# Mutating an antibody Fv against pilin

The target is pilin from Gammaproteobacteria: MQRAHAEVAAYKSAVEEYLSKGQTSITNTELGYTPSNVTATAGGDIASFIADGSGSLEVTMGGNASPLVSGARITVLRSAEGVWSCDVDESGAASWRDSYMPAGCF

The starting Fv, numbered sequentially along each chain, is: VH: QVQLQQSGPRLVRPSQTLSLTCAISGDSVSSKRTAWSWIRQSPSRGLEWLGRTRYTAQWVNDYAVSVKSRITVNPDTSRNQFTLQLNSVTPEDTALYYCARYNKKNIGGRRIRSYYWGQGTLVTVSS VL: QSALTQPASVSGSPGQSITISCTGTSSDVGKLRHVNWYQQHPDKAPKVLLYEDSRRASGVSSRFSGSKSGNTASLTISGLQAEDQADYHCSSLASPSETVFGGGTKLTVL

In silico complex, binder last:
Amino acid sequence: MQRAHAEVAAYKSAVEEYLSKGQTSITNTELGYTPSNVTATAGGDIASFIADGSGSLEVTMGGNASPLVSGARITVLRSAEGVWSCDVDESGAASWRDSYMPAGCF
Amino acid sequence: QVQLQQSGPRLVRPSQTLSLTCAISGDSVSSKRTAWSWIRQSPSRGLEWLGRTRYTAQWVNDYAVSVKSRITVNPDTSRNQFTLQLNSVTPEDTALYYCARYNKKNIGGRRIRSYYWGQGTLVTVSS
Amino acid sequence: QSALTQPASVSGSPGQSITISCTGTSSDVGKLRHVNWYQQHPDKAPKVLLYEDSRRASGVSSRFSGSKSGNTASLTISGLQAEDQADYHCSSLASPSETVFGGGTKLTVL
């Protein structure tokens, strides 16, 4: 969980650069996204942003990740004011425990 | 036992700002793993989530796309409460407004992810 | 229009079993997102009935049960009683932060 969060969070600076130019449609290629060996294939772009600059980066746990967390979704969110946060949807993980939550995620 | 007590005016004129307060007892507005939310109910749209405030490493707010240009949800740690402000209201904003606590607690291996609702405040928007 | 579809009304006689459905897109209701059910009596706030698809909240009768298959969740009430007459709402996550609700189902006990 912590590694996947840290890997996704590393793309924040690229997102900020594109948003500063007024671009909200950001592809995985433009983001420089490299798939992680602890996340599932996303099936599309991990970035989703709208005109006010709000949006998210989302990945799903998978690959070589522990079966205990596989299927959990990590979403790194940006507000219109530029505040970043992290939410986890653990509903896809069959045996979730609160100790799996990355620091600073909700 | 957590209790939510809502207050605020019940009649608001079109184009004005709707403001409601939710006072919290039995928990802290800065409590971890908890989000403080506003949800409204009308006959035409049913239950509609509006937004939330929560504390992680900092205060973070999230808003429904439908209202995000007009809504603000603010925590107040000194009074242990949170507020809703909805700007530029129209008669379509007439609804029963609830504040609600969203739990993200695990107790005995159960993943509790549910709302606990305040009593509701009917707000009418009309001339 | 709701993101989650519920029948507008359901009716049953005392002692019968009834089922209320909640259907959405694969992103709203599915095996990767939990569904909650709320019971709302007239002039009262909703109360959580079921969470995590099928788990009963504290104090909720075992007559209430839930299931989920694909993008459809179901609330079943067995041994229907007069006090079960209420509105029933399902909910799920539309996004990591945003909750969506079904349109609600009015249950009438005949």
């Amino acid at each position: 969980m912590q590694r996947a969060h840290a890997e996704v969070a590393a793309y924040k600076s690229a997102v900020e650069e594109y948003l500063s130019k007024g671009q909200t449609s950001i592809t995985n290629t433009e983001l420089g996204y490299t798939p992680s060996n602890v996340t599932a294939t996303a099936g599309g772009d991990i970035a989703s942003f709208i005109a006010d600059g709000s949006g998210s980066l989302e990945v799903t746990m998978g690959g070589n990740a522990s079966p205990l967390v596989s299927g959990a979704r990590i979403t790194v969110l940006r507000s219109a004011e530029g505040v970043w946060s992290c939410d986890v949807d653990e509903s896809g993980a069959a045996s979730w425990r609160d100790s799996y939550m990355p620091a600073g995620c909700f | 036992q957590v209790q939510l007590q809502q207050s605020g005016p019940r009649l608001v004129r079109p184009s004005q700002t709707l403001s409601l307060t939710c006072a919290i007892s039995g928990d802290s507005v800065s409590s971890k793993r908890t989000a403080w939310s506003w949800i409204r109910q009308s006959p035409s749209r049913g239950l509609e989530w509006l937004g939330r405030t929560r504390y992680t490493a900092q205060w973070v707010n999230d808003y429904a796309v439908s209202v995000k240009s007009r809504i603000t949800v603010n925590p107040d740690t000194s009074r242990n409460q949170f507020t809703l402000q909805l700007n530029s209201v129209t008669p379509e904003d007439t609804a029963l407004y609830y504040c609600a606590r969203y739990n993200k607690k695990n107790i005995g291996g159960r993943r509790i992810r549910s709302y606990y609702w305040g009593q509701g405040t009917l707000v009418t928007v009309s001339s | 229009q709701s993101a989650l579809t519920q029948p507008a009304s359901v009716s049953g006689s005392p002692g019968q079993s009834i089922t209320i459905s909640c259907t959405g897109t694969s992103s709203d209701v599915g095996k990767l997102r939990h569904v909650n059910w709320y019971q709302q009596h007239p002039d009262k706030a909703p109360k959580v009935l079921l969470y995590e698809d099928s788990r009963r909240a504290s104090g909720v009768s075992s007559r209430f049960s839930g299931s989920k298959s694909g993008n459809t969740a179901s609330l079943t009430i067995s041994g229907l009683q007069a006090e079960d007459q209420a509105d029933y709402h399902c909910s799920s996550l539309a996004s990591p932060s945003e909750t969506v609700f079904g349109g609600g189902t009015k249950l009438t006990v005949l």

All structures and binding outcomes here are computed predictions, not laboratory measurements.

## Histidine in place of heavy Arg33, methionine in place of heavy Ala35, threonine in place of light Lys31

Q: With the starting design as the template, does binding survive these mutations intact?

A: No, it is predicted to weaken greatly. In the template, heavy Arg33 forms a salt bridge with target Asp98, heavy Ala35 rests against target Phe106, and light Lys31 has no steady partner. The mutant cannot be placed reliably. Lost charge pairing or crowding by methionine could be responsible.

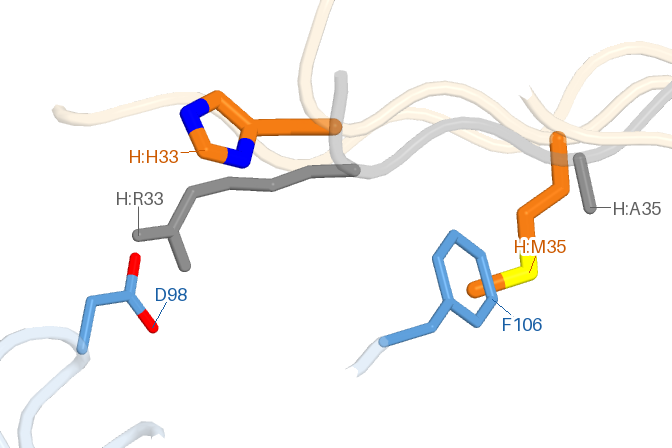
Histidine and methionine (new, orange) in place of heavy Arg33 and Ala35 (old, gray), overlaid on the template pose near target Asp98 and Phe106 (blue). Dashes in these pictures mark polar contacts in a single prediction; the discussion ignores those that don't recur across predictions.

## Valine in place of heavy Thr56

Q: What verdict would you give this CDR-H2 mutation?

A: Neutral; predicted binding is flat, and the template stays. Threonine grazes target Gly104 and Phe106, while the similarly sized but nonpolar valine packs against both and target Cys105. Heavy Asn106 also gains a hydrogen bond to the target's Trp96 backbone, yet these additions bring no clear benefit.

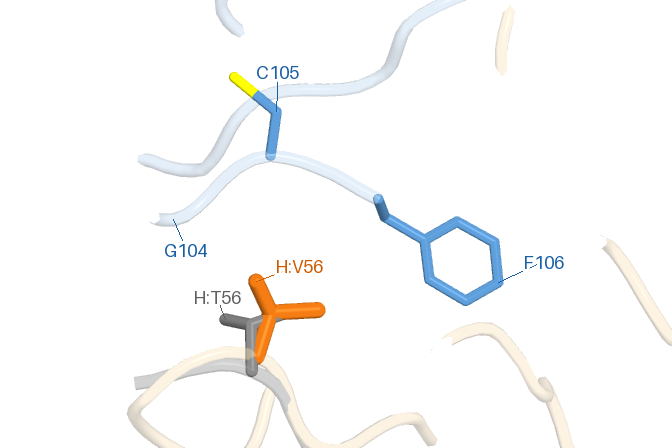
Valine in place of heavy Thr56, beside target Gly104, Cys105 and Phe106.

## Glutamate in place of heavy Val60, isoleucine in place of heavy Arg111

Q: Is it true that this pair would leave binding unaffected?

A: No, predicted binding drops sharply, and no dependable pose emerges. In the template, heavy Val60 lies against target Ser85, and heavy Arg111 hydrogen-bonds to the backbone of target Glu90 and Ala93. Isoleucine's side chain cannot donate such bonds, and glutamate puts charge at a packing site, so either could hurt.

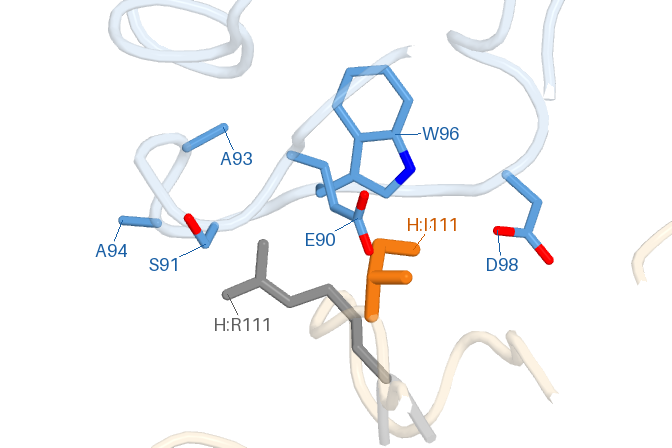
Isoleucine in place of heavy Arg111, overlaid on the template pose near target Glu90 and Ala93.

## Asparagine in place of light Arg33, glutamine in place of light His34

Q: What's the binding verdict on these CDR-L1 mutations?

A: Unfavorable: much weaker predicted binding, with the pose uncertain. Light Arg33 pairs with target Asp89, despite sitting near the like-charged target Arg73, and light His34 contacts target Ser91. Losing these interactions may outweigh any relief from repulsion.

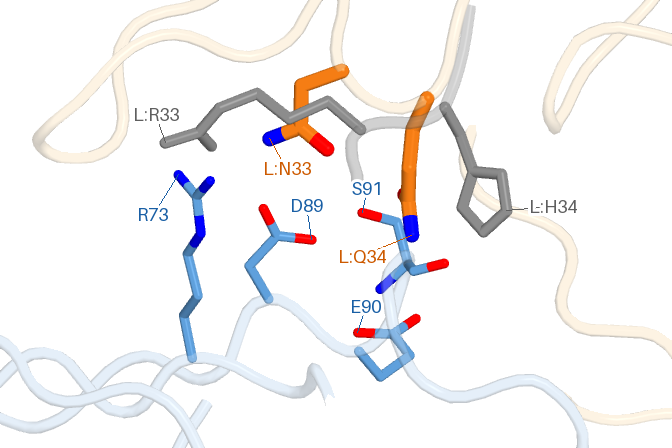
Asparagine and glutamine in place of light Arg33 and His34, overlaid on the template pose near target Arg73, Asp89 and Ser91.

## Arginine in place of light Pro96

Q: Does binding survive this CDR-L3 mutation intact?

A: No, modelled binding weakens, and the mutant has no reliable placement. Proline nestles against Thr75 and Asp87 on the target's strands. Its compact ring probably supplies a fit and a loop shape that long, flexible arginine cannot reproduce.

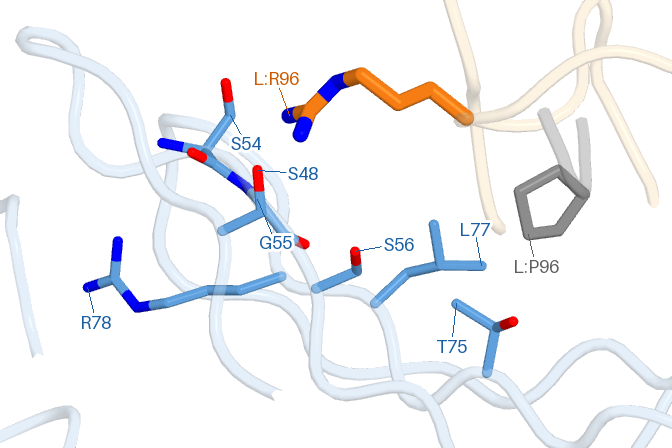
Arginine in place of light Pro96, overlaid on the template pose near target Thr75 and Leu77.

## Tyrosine in place of heavy Arg113, phenylalanine in place of light Leu32, alanine in place of light Pro96

Q: What verdict would you give this combination?

A: Unfavorable; computed binding goes down, leaving the pose in doubt. The mutant gives up heavy Arg113's salt bridge to target Glu90 and the proline ring that meets target Thr75 and Asp87. Light Leu32 has no consistent contact to lose. Blame cannot be divided from this mutant alone.

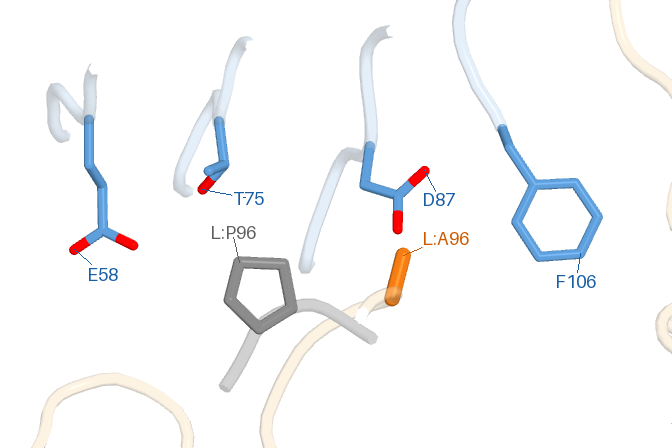
Alanine in place of light Pro96, overlaid on the template pose near target Thr75 and Asp87.

## Tyrosine in place of heavy Arg113

Q: Is it true that this mutation alone would leave binding unaffected?

A: No, predicted binding drops steeply, with no trustworthy pose. Neutral tyrosine cannot replace the salt bridge to target Glu90, suggesting that this CDR-H3 charge matters. The contacts do not explain why the previous mutant, carrying the same tyrosine, suffers less.

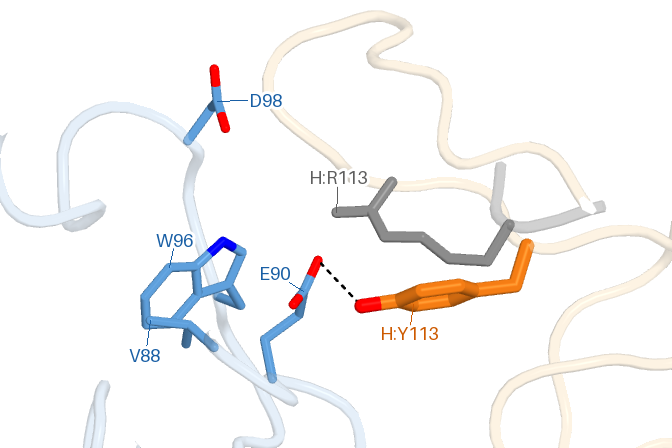
Tyrosine in place of heavy Arg113, with target Val88, Glu90, Trp96 and Asp98.

## Glutamate in place of heavy Arg54, asparagine in place of heavy Arg113, phenylalanine in place of light Ser97

Q: What's the binding verdict on this trio?

A: Unfavorable: far weaker modelled binding and an unresolved pose. In the template, heavy Arg54 leans on target Phe106, heavy Arg113 pairs with target Glu90, and light Ser97 lacks a steady contact. Removing that salt bridge again is a plausible cause, though the other mutations may contribute.

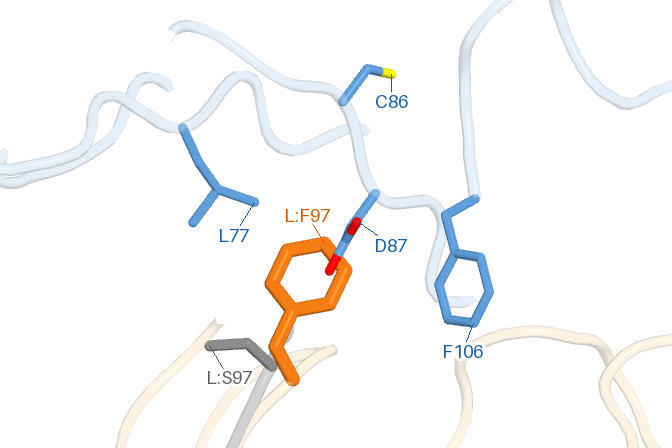
Phenylalanine in place of light Ser97, overlaid on the template pose near target Leu77, Asp87 and Phe106.

## Leucine in place of heavy Arg54, aspartate in place of heavy Ala57

Q: Does binding survive these CDR-H2 mutations intact?

A: Yes, and it is predicted to improve, so this mutant becomes the template. Leucine keeps arginine's contact with target Phe106, plausibly giving the ring a better hydrophobic partner. Aspartate meets target Gly104, whereas alanine has no stable contact. Heavy Thr56 now settles against target Gly104 and Phe106, while heavy Asn106 leaves target Asp98 to hydrogen-bond with the target's Trp96 backbone. Neither mutation can take sole credit.

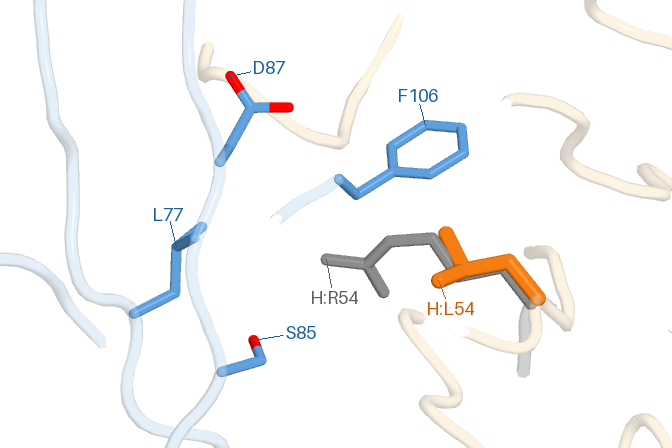
Leucine in place of heavy Arg54, with target Leu77, Ser85, Asp87 and Phe106.

## Glutamine in place of heavy Asn106

Q: What verdict would you give this CDR-H3 mutation?

A: Favorable; computed binding goes up, and glutamine joins the template. Both residues hydrogen-bond to the backbone of target Trp96, so the contacts alone do not explain the gain. Glutamine's extra methylene may allow a more comfortable geometry.

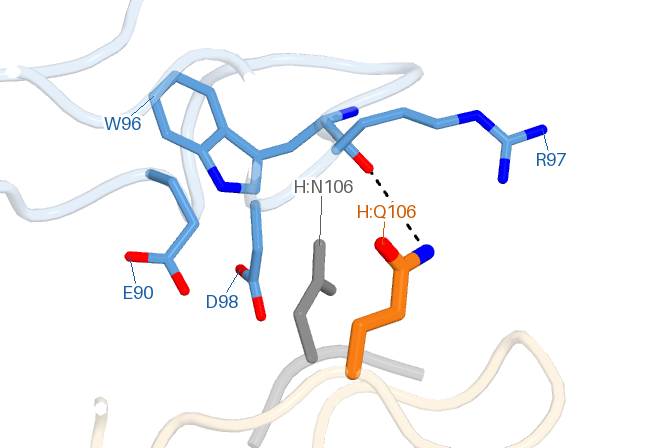
Glutamine in place of heavy Asn106, with target Glu90, Trp96, Arg97 and Asp98.

## Valine in place of heavy Lys104, methionine in place of light Arg33, asparagine in place of light His34

Q: Is it true that these mutations would leave binding unaffected?

A: No, a large drop is predicted, with no convincing pose. In the template, heavy Lys104 pairs with target Asp87, bonds to the backbone of target Val88 and Phe106, and packs against the latter. Light Arg33 forms salt bridges with target Glu58 and Asp89, and light His34 hydrogen-bonds to target Asp89 and Ser91. Removing two positive charges probably suits this acidic surface poorly.

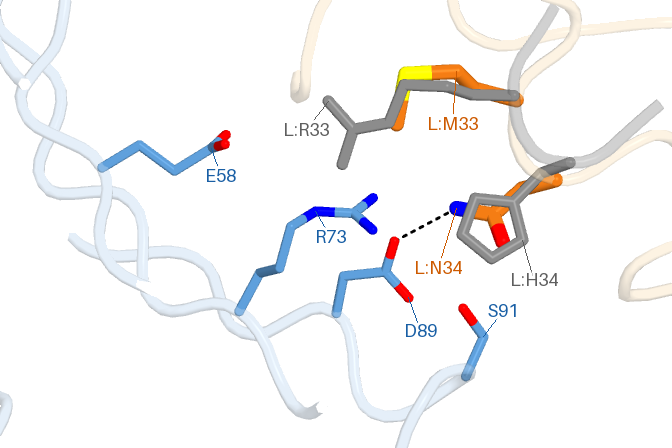
Methionine and asparagine in place of light Arg33 and His34, with target Glu58, Arg73, Asp89 and Ser91.

## Valine in place of heavy Leu54

Q: What's the binding verdict on this mutation?

A: Unfavorable: weaker predicted binding. Valine still touches target Phe106, and heavy Arg33 even gains a salt bridge to target Glu90, so no lost contact accounts for the result. Leucine's longer reach may simply fit the ring more snugly.

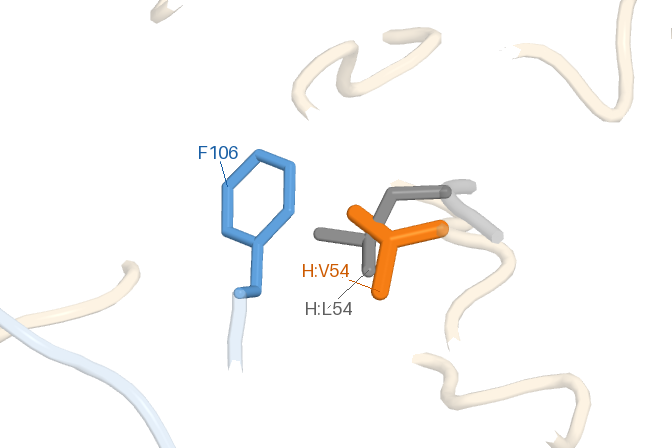
Valine in place of heavy Leu54, beside target Phe106.

## Tyrosine in place of heavy Arg52, valine in place of heavy Gln58, serine in place of light His34

Q: Does binding survive this combination intact?

A: No, modelled binding weakens severely, and the placement becomes unreliable. In the template, heavy Arg52 only brushes target Phe106, but heavy Gln58 hydrogen-bonds to the target's Trp84 backbone, and light His34 to target Asp89 and Ser91. Valine lacks a polar side chain and serine may be too short, so both sites could lose their bonds.

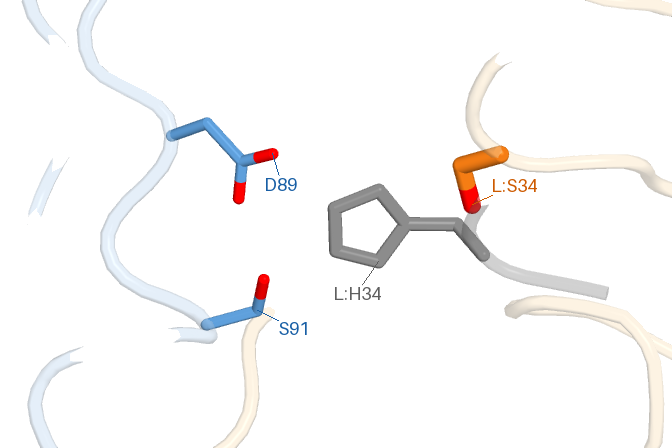
Serine in place of light His34, with target Asp89 and Ser91.

## Glutamine in place of heavy Arg33, asparagine in place of heavy Asp57, aspartate in place of heavy Ile107

Q: What verdict would you give these heavy-chain mutations?

A: Favorable; predicted binding goes up, and all three enter the template. Heavy Arg33 bonds to the target's Asp98 backbone and rests on target Met101, whereas glutamine only skims target Met101, Cys105 and Phe106. Asparagine preserves the contact with target Gly104, and neither residue at heavy position 107 engages steadily.

The benefit may be indirect, through CDR-H3. Heavy Arg110 gains a hydrogen bond to the target's Ala93 backbone, and heavy Arg111 and Arg113 take over from heavy Lys104 in bonding to the target's Val88 backbone. No single mutation can be credited.

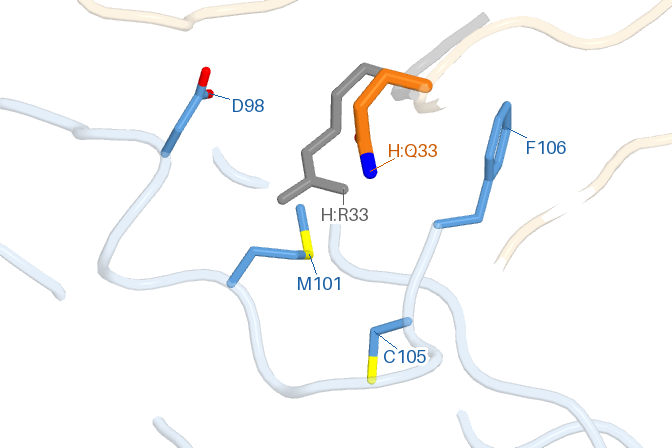
Glutamine in place of heavy Arg33, with target Asp98, Met101, Cys105 and Phe106.

## Serine in place of heavy Arg52, aspartate in place of heavy Gly108, glycine in place of light Pro96

Q: Is it true that this set would leave binding unaffected?

A: No, computed binding falls a long way, and the pose shifts. Light Pro96 sits against target Thr75, Leu77 and Asp87, while glycine scarcely reaches target Leu77, Asp87 and Phe106. Heavy position 52 loses its faint contact with target Phe106, as does heavy position 108 with target Trp96 and Arg97. Heavy Gln33 gains packing on target Met101, but heavy Val60 leaves target Ser85, and heavy Lys68 loses its salt bridge to target Asp52. Glycine's flexibility may contribute to the shift.

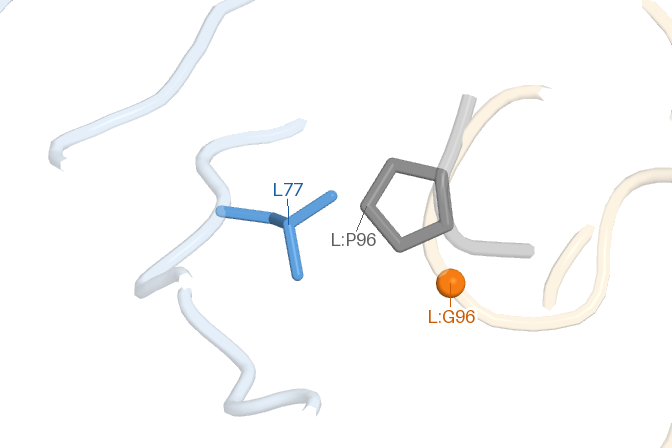
Glycine in place of light Pro96 near target Leu77, with the template overlaid on the mutant's pose.

## Tryptophan in place of heavy Asn103, valine in place of light Ser97

Q: What's the binding verdict on this pair?

A: Unfavorable: weaker binding is expected. Tryptophan loses asparagine's slight touch on target Phe106, while valine adds glancing contact with target Leu77 and Asp87. Elsewhere, heavy Arg52 pairs with target Asp87, heavy Lys104 regains its bond to target Val88, and light His34 packs against target Ser91. However, heavy Arg110 loses its bond to the target's Ala93 backbone, and heavy Arg111 and Arg113 lose theirs to target Val88, which may outweigh those gains.

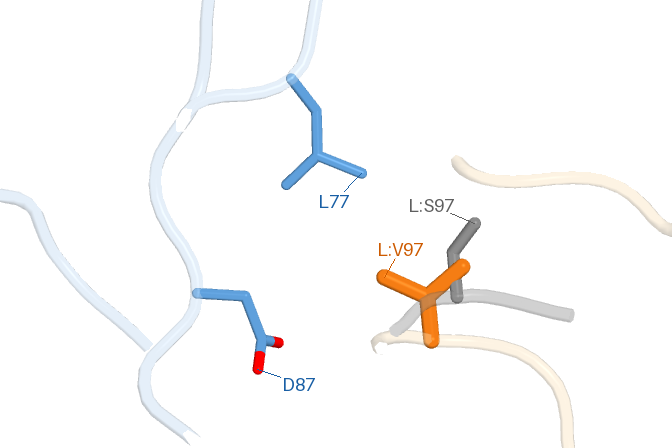
Valine in place of light Ser97, beside target Leu77 and Asp87.

## Phenylalanine in place of heavy Thr34

Q: Does binding survive this CDR-H1 mutation intact?

A: No, it is predicted to weaken greatly, with no secure pose. Threonine makes only marginal contact with target Phe106, so there is little to lose directly. The bulky ring more likely crowds the site or distorts the loop.

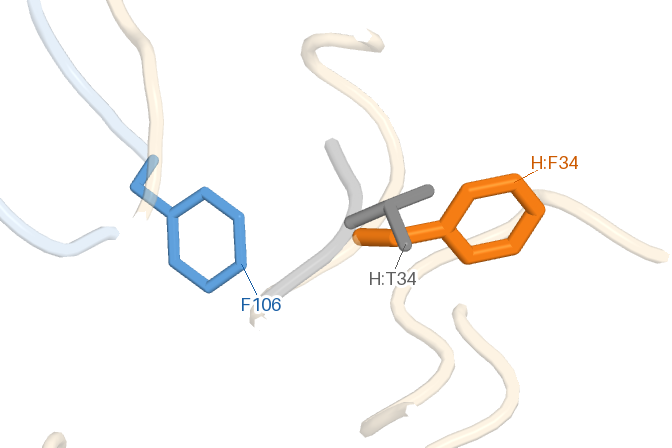
Phenylalanine in place of heavy Thr34, overlaid on the template pose near target Phe106.

## The final template and what this pilin wants

The best design carries heavy Gln33, Leu54, Asn57, Gln106 and Asp107, with the light chain unchanged. It is predicted to bind far better than the start, with moderate confidence in the modelled interface.

Its sequence is: VH: QVQLQQSGPRLVRPSQTLSLTCAISGDSVSSKQTAWSWIRQSPSRGLEWLGRTLYTNQWVNDYAVSVKSRITVNPDTSRNQFTLQLNSVTPEDTALYYCARYNKKQDGGRRIRSYYWGQGTLVTVSS VL: QSALTQPASVSGSPGQSITISCTGTSSDVGKLRHVNWYQQHPDKAPKVLLYEDSRRASGVSSRFSGSKSGNTASLTISGLQAEDQADYHCSSLASPSETVFGGGTKLTVL

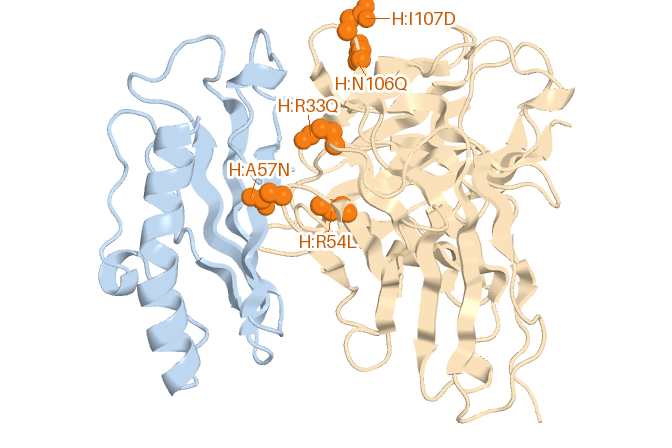
The whole final complex, with the target pale blue, the binder pale orange, and side chains that differ from the start as orange spheres.

The predictions favor a close fit around target Gly104 and Phe106, supplied by heavy Ala35, Leu54, Thr56 and Asn57. Leucine outperforms valine at heavy position 54, while heavy position 56 accepts threonine or valine.

They also favor positive, hydrogen-bonding side chains in CDR-H3. Heavy Arg111 and Arg113 engage target Glu90 and the Val88 backbone, heavy Arg110 reaches the backbone of target Ser91 and Ala93, and heavy Lys105 pairs with target Asp98. Glutamine is preferred to asparagine at heavy position 106.

Around these sites, the model keeps light Pro96 against target Thr75, Leu77 and Asp87, and polar light His34 at target Asp89 and Ser91. Heavy Gln58, Val60 and Lys68 add a hydrogen bond, packing and a salt bridge at target Trp84, Ser85 and Asp52, respectively.

The predictions argue against a bulky ring at heavy position 34, removing the charge of heavy Arg113, and replacing light Pro96. Mutants that replace heavy Arg111, light Arg33 or light His34 also fare poorly, although each carries other mutations too.